# Nanobody replacements at the interface with a Planctomycetota nucleotidyl transferase domain protein

The target was a polymerase nucleotidyl transferase domain-containing protein from unclassified Planctomycetota.

Target sequence, possibly a single domain: MPVRSTGSADMQMSAEEHDALSRVAQALRDRFGAKEVILYGSAARGQLDEESDIDLLVVLPRMDWEIQKQIIGVCFEAQLVCGRVFSATCFTTQEMASSPLRSSPLVLAARREGQDL

Starting nanobody, numbered sequentially rather than by an antibody scheme: QVQLVESGGSLVQPGGSLRLSCAASGRTFSINLMGWFRQAPGKEREFVAAIQLIIGSTNYADSAKGRFTLSRDNTKNTVYLQMNSLKPDDTAVYYCAATTHVTTYLYPELVKYWGQGTQVTVSS

Here is the predicted structure of the unmutated complex.
């Protein structure tokens, strides 16, 4: 199913990076139950350069140490495949419902400029 | 509860070097990233460097790249910031910071534990 964009449909990633991103997003949803996976930052703005990360904001129903390790591992595997760092920042659904973090500059920017995956 | 204790701040000449230390104590098992911020008089606190404690990757602010090196002692929950080629613009209070969130970048709003700060002064 195509992922909706909040702005331009154009993303300036290589086919290899795009494929790796799709696999990371799918893993986050399928293995960890992610409710939101938002691409933001320079990749979402079409301003990716060779030093830029692919930035993801992830919202999932629970977090524990084992889940943390596995998510870090998924991102690291994607980096090994395509050479680009995947930088996931994770929140729980409870944090998005009731924590001041839901209104933090990071979350607000990701929701304003980001692309749902 | 985690406590972060910085040490190593001092007065140095331009071009000099300093090594800052941050020791974490208490319930440290949940810390994912540790790193450093700094705050010069009249400026906002700004990110300097952070290290991901699981995979050991490091990130640096542009102003620190090539001059500062962040390292860790895996056995002591301690990180070190080696600062070389110091400039007057590096004068600031340096704060150790840590988060329990999964992230690669140490956003200030995700910092759960702050140290008390250590003063670095680079005087011409």
């Amino acid at each position: 199913m195509p992922v909706r964009s909040t702005g331009s449909a154009d993303m300036q990633m290589s086919a290899e990076e795009h494929d790796a991103l799709s696999r990371v997003a799918q893993a986050l949803r399928d293995r960890f139950g992610a409710k939101e996976v938002i691409l933001y930052g320079s990749a979402a703005r079409g301003q990716l350069d060779e030093e830029s990360d692919i930035d993801l904001l992830v919202v999932l129903p629970r977090m524990d140490w084992e889940i943390q390790k596995q998510i870090i591992g998924v991102c690291f595997e994607a980096q090994l495949v395509c050479g680009r760092v995947f930088s996931a920042t994770c929140f729980t659904t409870q944090e998005m419902a009731s924590s001041p973090l839901r209104s933090s500059p990071l979350v607000l920017a990701a929701r304003r400029e980001g692309q749902d995956l | 509860q985690v406590q972060l204790v910085e040490s190593g701040g001092s007065l140095v000449q331009p071009g000099g070097s300093l090594r800052l230390s941050c020791a974490a104590s208490g319930r440290t098992f949940s810390i994912n990233l540790m790193g450093w911020f700094r705050q010069a008089p009249g400026k906002e606190r700004e990110f300097v460097a952070a290290i991901q404690l699981i995979i050991g990757s490091t990130n640096y602010a542009d102003s620190a790249k090539g001059r500062f090196t962040l390292s860790r002692d895996n056995t002591k929950n301690t990180v070190y910031l080696q600062m070389n080629s110091l400039k007057p613009d590096d004068t600031a209070v340096y704060y150790c910071a840590a988060t329990t969130h999964v992230t690669t970048y140490l956003y200030p709003e995700l910092v759960k534990y702050w140290g008390q700060g250590t003063q670095v002064t680079v005087s011409s």

All structures and binding outcomes here are computer predictions, and none was measured.

## CDR3, CDR1 and the target strand around T89

Round 1 tested T100Q+V102N+E109V, which was predicted to destabilize the complex strongly relative to the starting design, the initial parent. Binder V102 had paired its backbone with target C90 and rested against target M63 and Q68, while binder E109 hydrogen-bonded to the target L106 backbone. Asparagine may suit that partly hydrophobic site poorly, and valine lacks glutamate's polar tip. The variant could not be placed reliably, so its contacts were unknown.

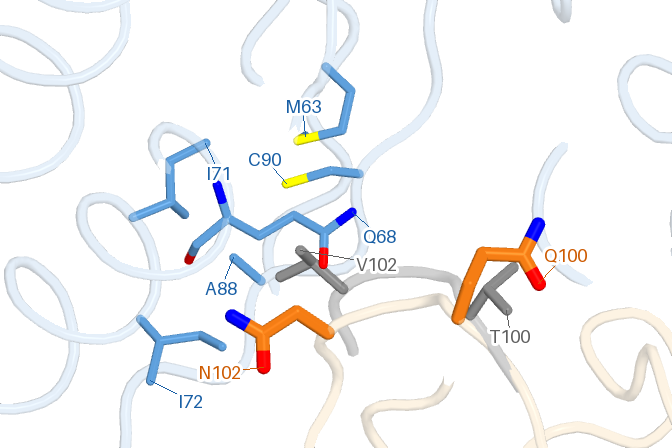
V102N and T100Q overlaid on the parent's pose near target M63, Q68 and C90, with old side chains gray, new ones orange and target residues blue. Each close-up shows one of several predicted models, with close polar atoms joined by dashes; the text counts only contacts that most of the models share.

In round 2, N32D+H101L+T104L was also predicted to be strongly destabilizing. Binder N32, H101 and T104 had hydrogen-bonded to target Q68, E95 and S87, respectively. Leucine side chains cannot make such bonds, a possible cause, although no dependable pose emerged.

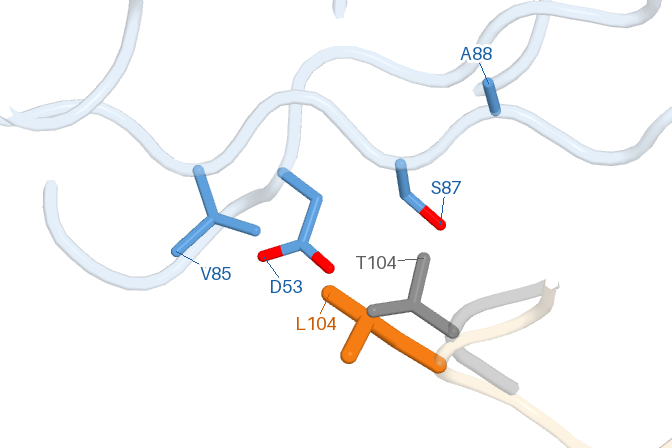
T104L overlaid on the parent's pose near target D53, V85 and S87.

A large destabilization was predicted for F29L+T103W+L110I in round 3, again without a clear pose. Binder F29 had only grazed target W65, but binder T103 hydrogen-bonded to target T89 and binder L110 lay against target F91 and L101. Tryptophan may have been too bulky beside the strand.

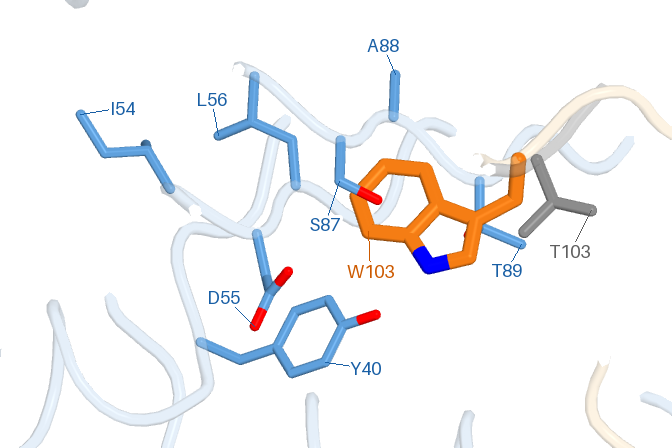
T103W overlaid on the parent's pose near target Y40, D55 and T89.

Round 4, H101Y+T104I+E109D, was predicted to destabilize the complex greatly and left the binding mode uncertain. Tyrosine would move the donor that binder H101 offered target E95, isoleucine would remove the hydroxyl facing target S87, and aspartate might fall short of the target L106 backbone.

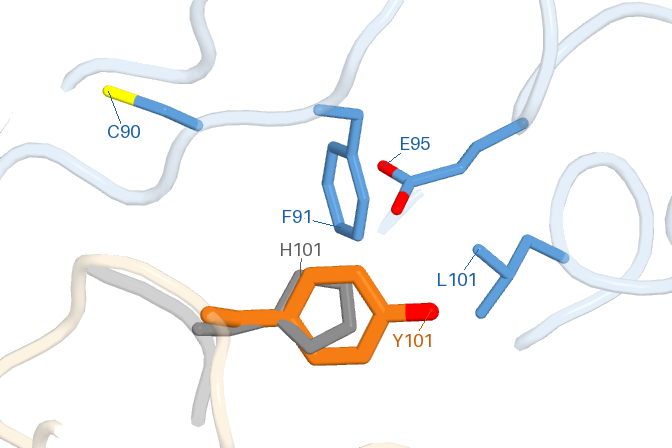
H101Y with target C90, F91, E95 and L101.

V102L+Y107S+E109L, in round 5, gave a much less stable predicted complex with no reliable geometry. Binder Y107 had hydrogen-bonded to target Y40 and touched target L106. Losing both that ring and the binder's E109 carboxylate may have loosened this end of CDR3.

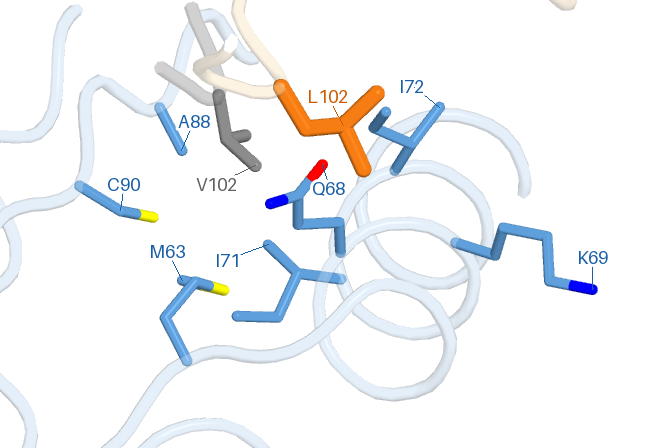
V102L overlaid on the parent's pose near target M63, Q68 and I72.

In round 6, T103N alone was predicted to destabilize the complex severely. No trustworthy pose was obtained, but the single replacement identified binder position 103 as sensitive. Asparagine is polar too, so the contact with target T89 probably depended on threonine's short reach or hydroxyl geometry.

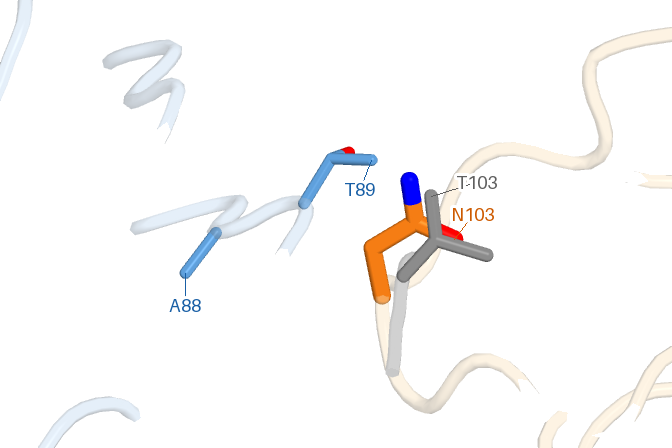
T103N overlaid on the parent's pose beside target A88 and T89.

Round 7 combined V102I+T104S+E109L and was predicted to be highly destabilizing, with the pose unresolved. Isoleucine retained a hydrophobic group near target M63 and serine a hydroxyl near target S87, whereas leucine could not hydrogen-bond to the target L106 backbone through its side chain. Their separate effects were unknown, and the starting design remained the parent.

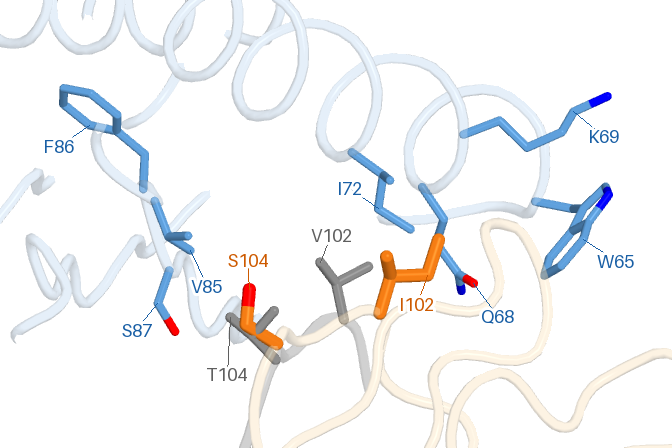
V102I and T104S overlaid on the parent's pose near target Q68, I72 and S87.

## CDR2 and the target helix around I72

Round 8 tested S57R, which was predicted to stabilize the complex. Binder S57 had made no persistent contact, whereas arginine hydrogen-bonded to target Q79. Binder Y105 also gained a hydrogen bond to target D53, while binder N32 lost its bond to target Q68. The longer side chain apparently extended the interface, and this variant became the parent.

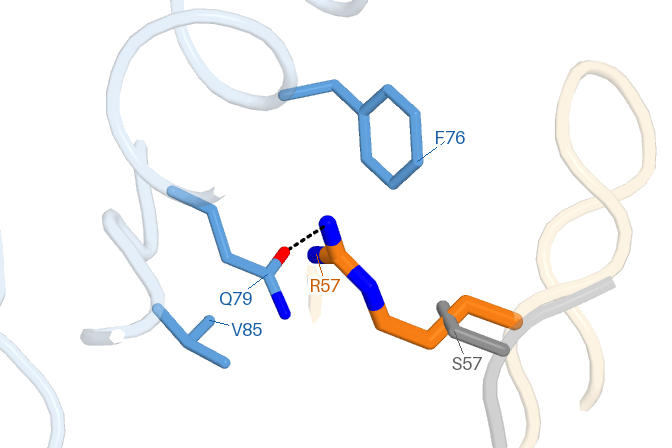
S57R with target F76, Q79 and V85.

Q52S+I54M+P108E was predicted to destabilize the complex in round 9. Serine lost the contact that binder Q52 had made with target I72, methionine kept isoleucine's contacts with target W65, K69 and I72, and binder position 108 remained unengaged. Binder Y107 regained its bond to target Y40, but binder H101 and L110 lost packing with target E95 and L101, respectively. Looser packing may explain the result, and the parent was kept.

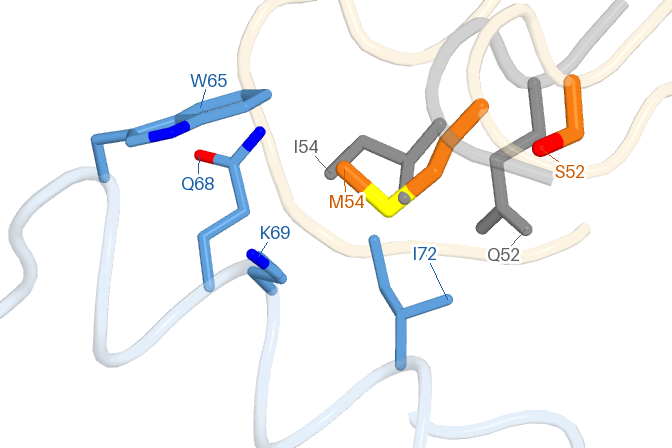
I54M and Q52S with target W65, Q68, K69 and I72.

## The middle of CDR3 and its surroundings

For round 10, T103P+T104I+Y105H, the prediction was a major destabilization without a credible pose. The replaced binder residues had hydrogen-bonded to target T89, S87 and D53, respectively, and all lost their hydroxyls. Proline could also have distorted the backbone next to the strand pairing.

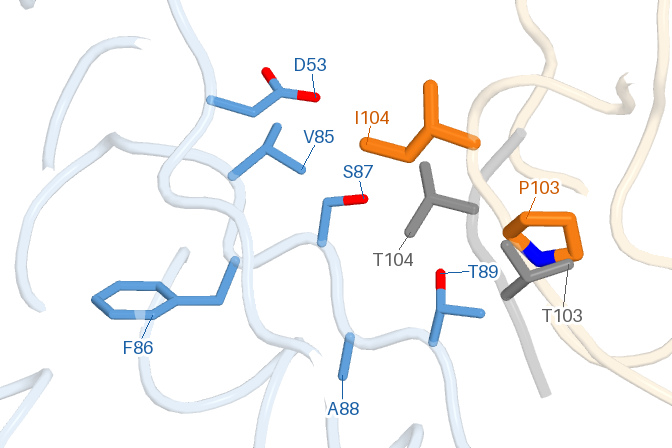
T104I and T103P overlaid on the parent's pose near target S87, A88 and T89.

Round 11 introduced V102Y+Y105T+Y107I, predicted to destabilize the complex sharply. Tyrosine brought a polar tip toward the site by target M63, threonine was probably too short to reach target D53, and isoleucine removed the ring against target L106. Without a settled pose, these explanations stayed tentative.

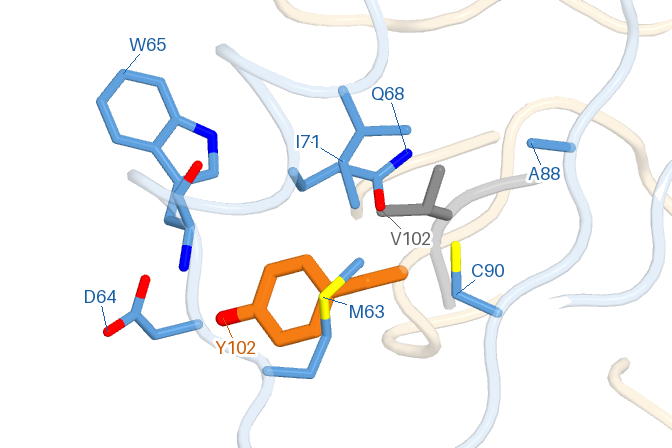
V102Y with target M63, Q68, I71 and C90.

With I54P+T103M+Y105F in round 12, predicted stability fell steeply and placement was again unreliable. Proline may have disrupted CDR2 where binder I54 met target W65, K69 and I72. The other replacements removed the hydroxyls bonded to target T89 and D53.

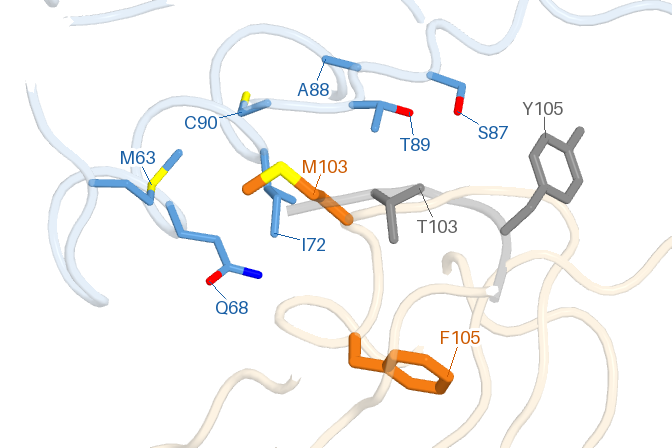
T103M and Y105F with target S87, A88, T89 and C90.

In round 13, V102F alone was predicted to destabilize the complex strongly. The ring kept valine's contacts and added target I71 and I72, and binder N32, H101 and Y107 gained hydrogen bonds to target Q68, the C90 backbone and Y40. However, binder I54 lost target K69, and binder H101 lost its bond and packing with target E95. The ring may have displaced its neighbors in this parent, though the contacts did not explain so large an effect.

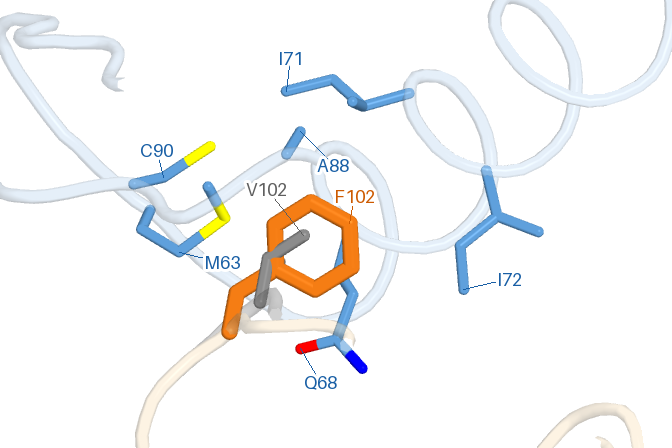
V102F with target M63, Q68, I71, I72 and C90.

G56D+T104W+Y107F was predicted to stabilize the complex in round 14 and became the parent. Tryptophan gave up threonine's hydrogen bond to target S87 but lay across target I72, C75, S87 and A88, spanning helix and strand. Binder D56 made no lasting contact, and binder F107 stayed against target L106. Binder N32 recovered its bond to target Q68, while binder R57 and Y105 gained packing with target V85 and S87. Burial of the indole was a plausible cause, though not isolated here.

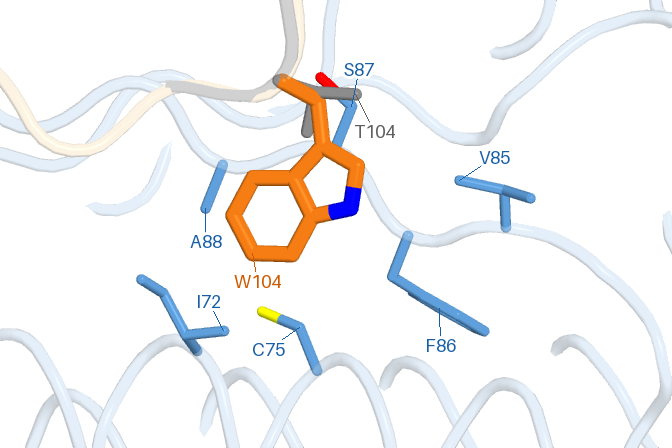
T104W with target I72, C75, S87 and A88.

Round 15, F29W+N32G+V102I, was predicted to be severely destabilizing and yielded no convincing pose. Glycine removed the side chain bonded to target Q68, while the larger residues may have crowded target W65 and the site by target M63. The parent was unchanged.

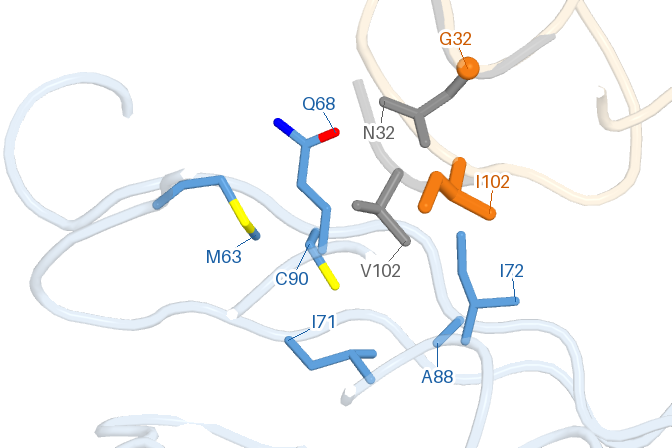
V102I and N32G overlaid on the parent's pose near target M63, Q68 and I72.

In round 16, V102F+T103S+Y105K was predicted to stabilize the complex. Lysine replaced tyrosine's hydrogen bond with salt bridges to target D53 and D55, serine kept the bond to target T89, and phenylalanine added target I71. Binder W104 also reached target I71 and the F86 backbone. As in round 13, binder H101 traded target E95 for the C90 backbone, and binder I54 lost target K69. The new charge pairing, the smaller serine or the neighboring tryptophan may have offset or accommodated the ring. All three replacements passed into the parent.

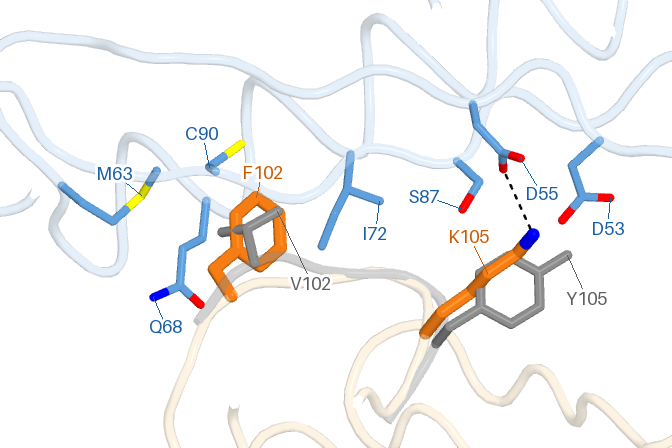
V102F and Y105K with target D53, D55, M63, I72 and C90.

## Binder contacts with target D53 and residues 85 to 88

Round 17 tested R57G, for which a large destabilization was predicted. In this parent, binder R57 formed a salt bridge with target D53 and leaned on target V85. Glycine did neither, and binder N32 lost its bond to target Q68. Together with round 8, this suggested that arginine's reach and charge mattered, and it was retained.

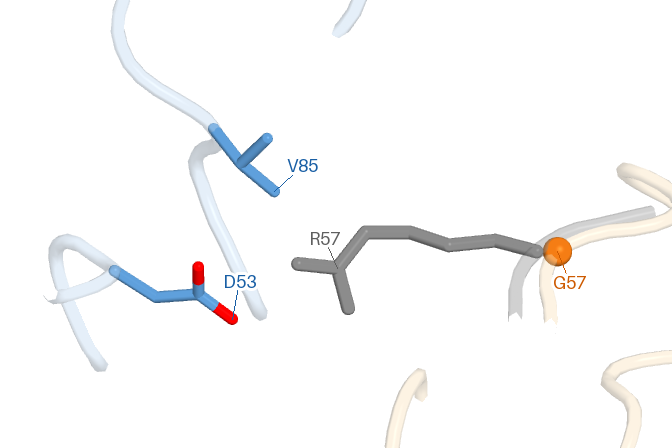
R57G with target D53 and V85.

W104M, in round 18, was predicted to destabilize the complex. Methionine kept most of the packing and the backbone pairing with target A88, but lost target I71 and the hydrogen bond to the target F86 backbone. Binder R57 exchanged its salt bridge with target D53 for hydrogen bonds to the F86 backbone and S87. The indole's breadth and NH donor probably both contributed, and tryptophan was retained.

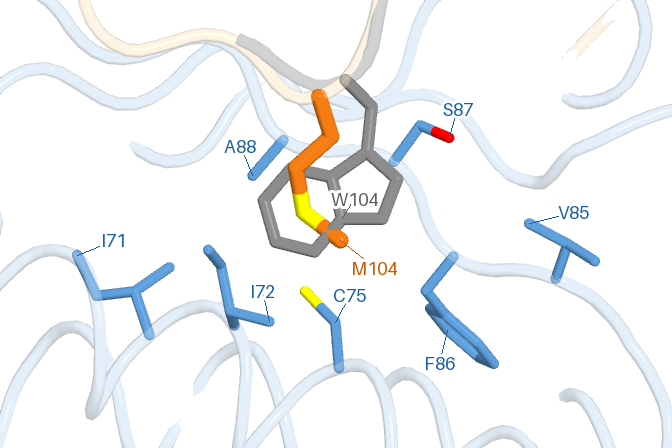
W104M with target I71, I72, C75, F86 and A88.

## The resulting interface

The best design came from round 16 and carried G56D+S57R+V102F+T103S+T104W+Y105K+Y107F. Its complex was confidently modelled and predicted to be far more stable than the starting one.

Final nanobody: QVQLVESGGSLVQPGGSLRLSCAASGRTFSINLMGWFRQAPGKEREFVAAIQLIIDRTNYADSAKGRFTLSRDNTKNTVYLQMNSLKPDDTAVYYCAATTHFSWKLFPELVKYWGQGTQVTVSS

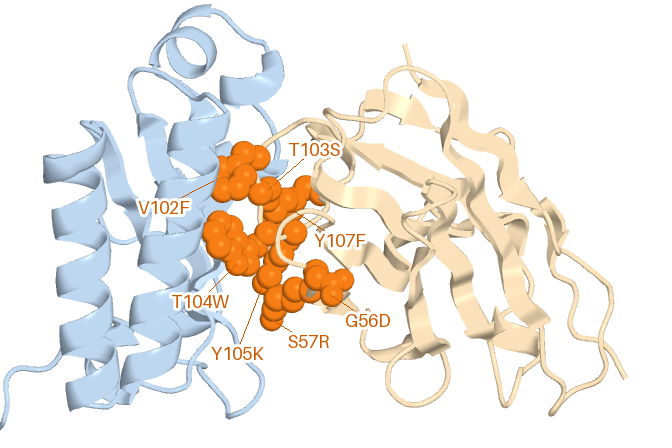
The whole final complex, with the target pale blue, the binder pale orange and side chains that differ from the start as orange spheres.

The predictions favored a CDR3 backbone paired with target A88 and C90, with a small hydroxyl side chain at binder position 103 facing target T89. Tryptophan was preferred over methionine at binder position 104, covering target I71, I72 and C75. Phenylalanine at binder position 102 was favorable only in the company of other replacements. Long, positive side chains at binder positions 57 and 105 suited the acidic patch of target D53 and D55.

Around this core, the favored design kept binder N32 by target Q68, binder I54 and I55 against the target's I72 helix, binder H101 and L110 against target F91, and binder F107 and E109 by target L106. These positions were not tested singly. The predictions argued against removing binder R57, placing asparagine or, less certainly, bulkier residues or proline at binder position 103, and enlarging binder position 102 to phenylalanine on its own.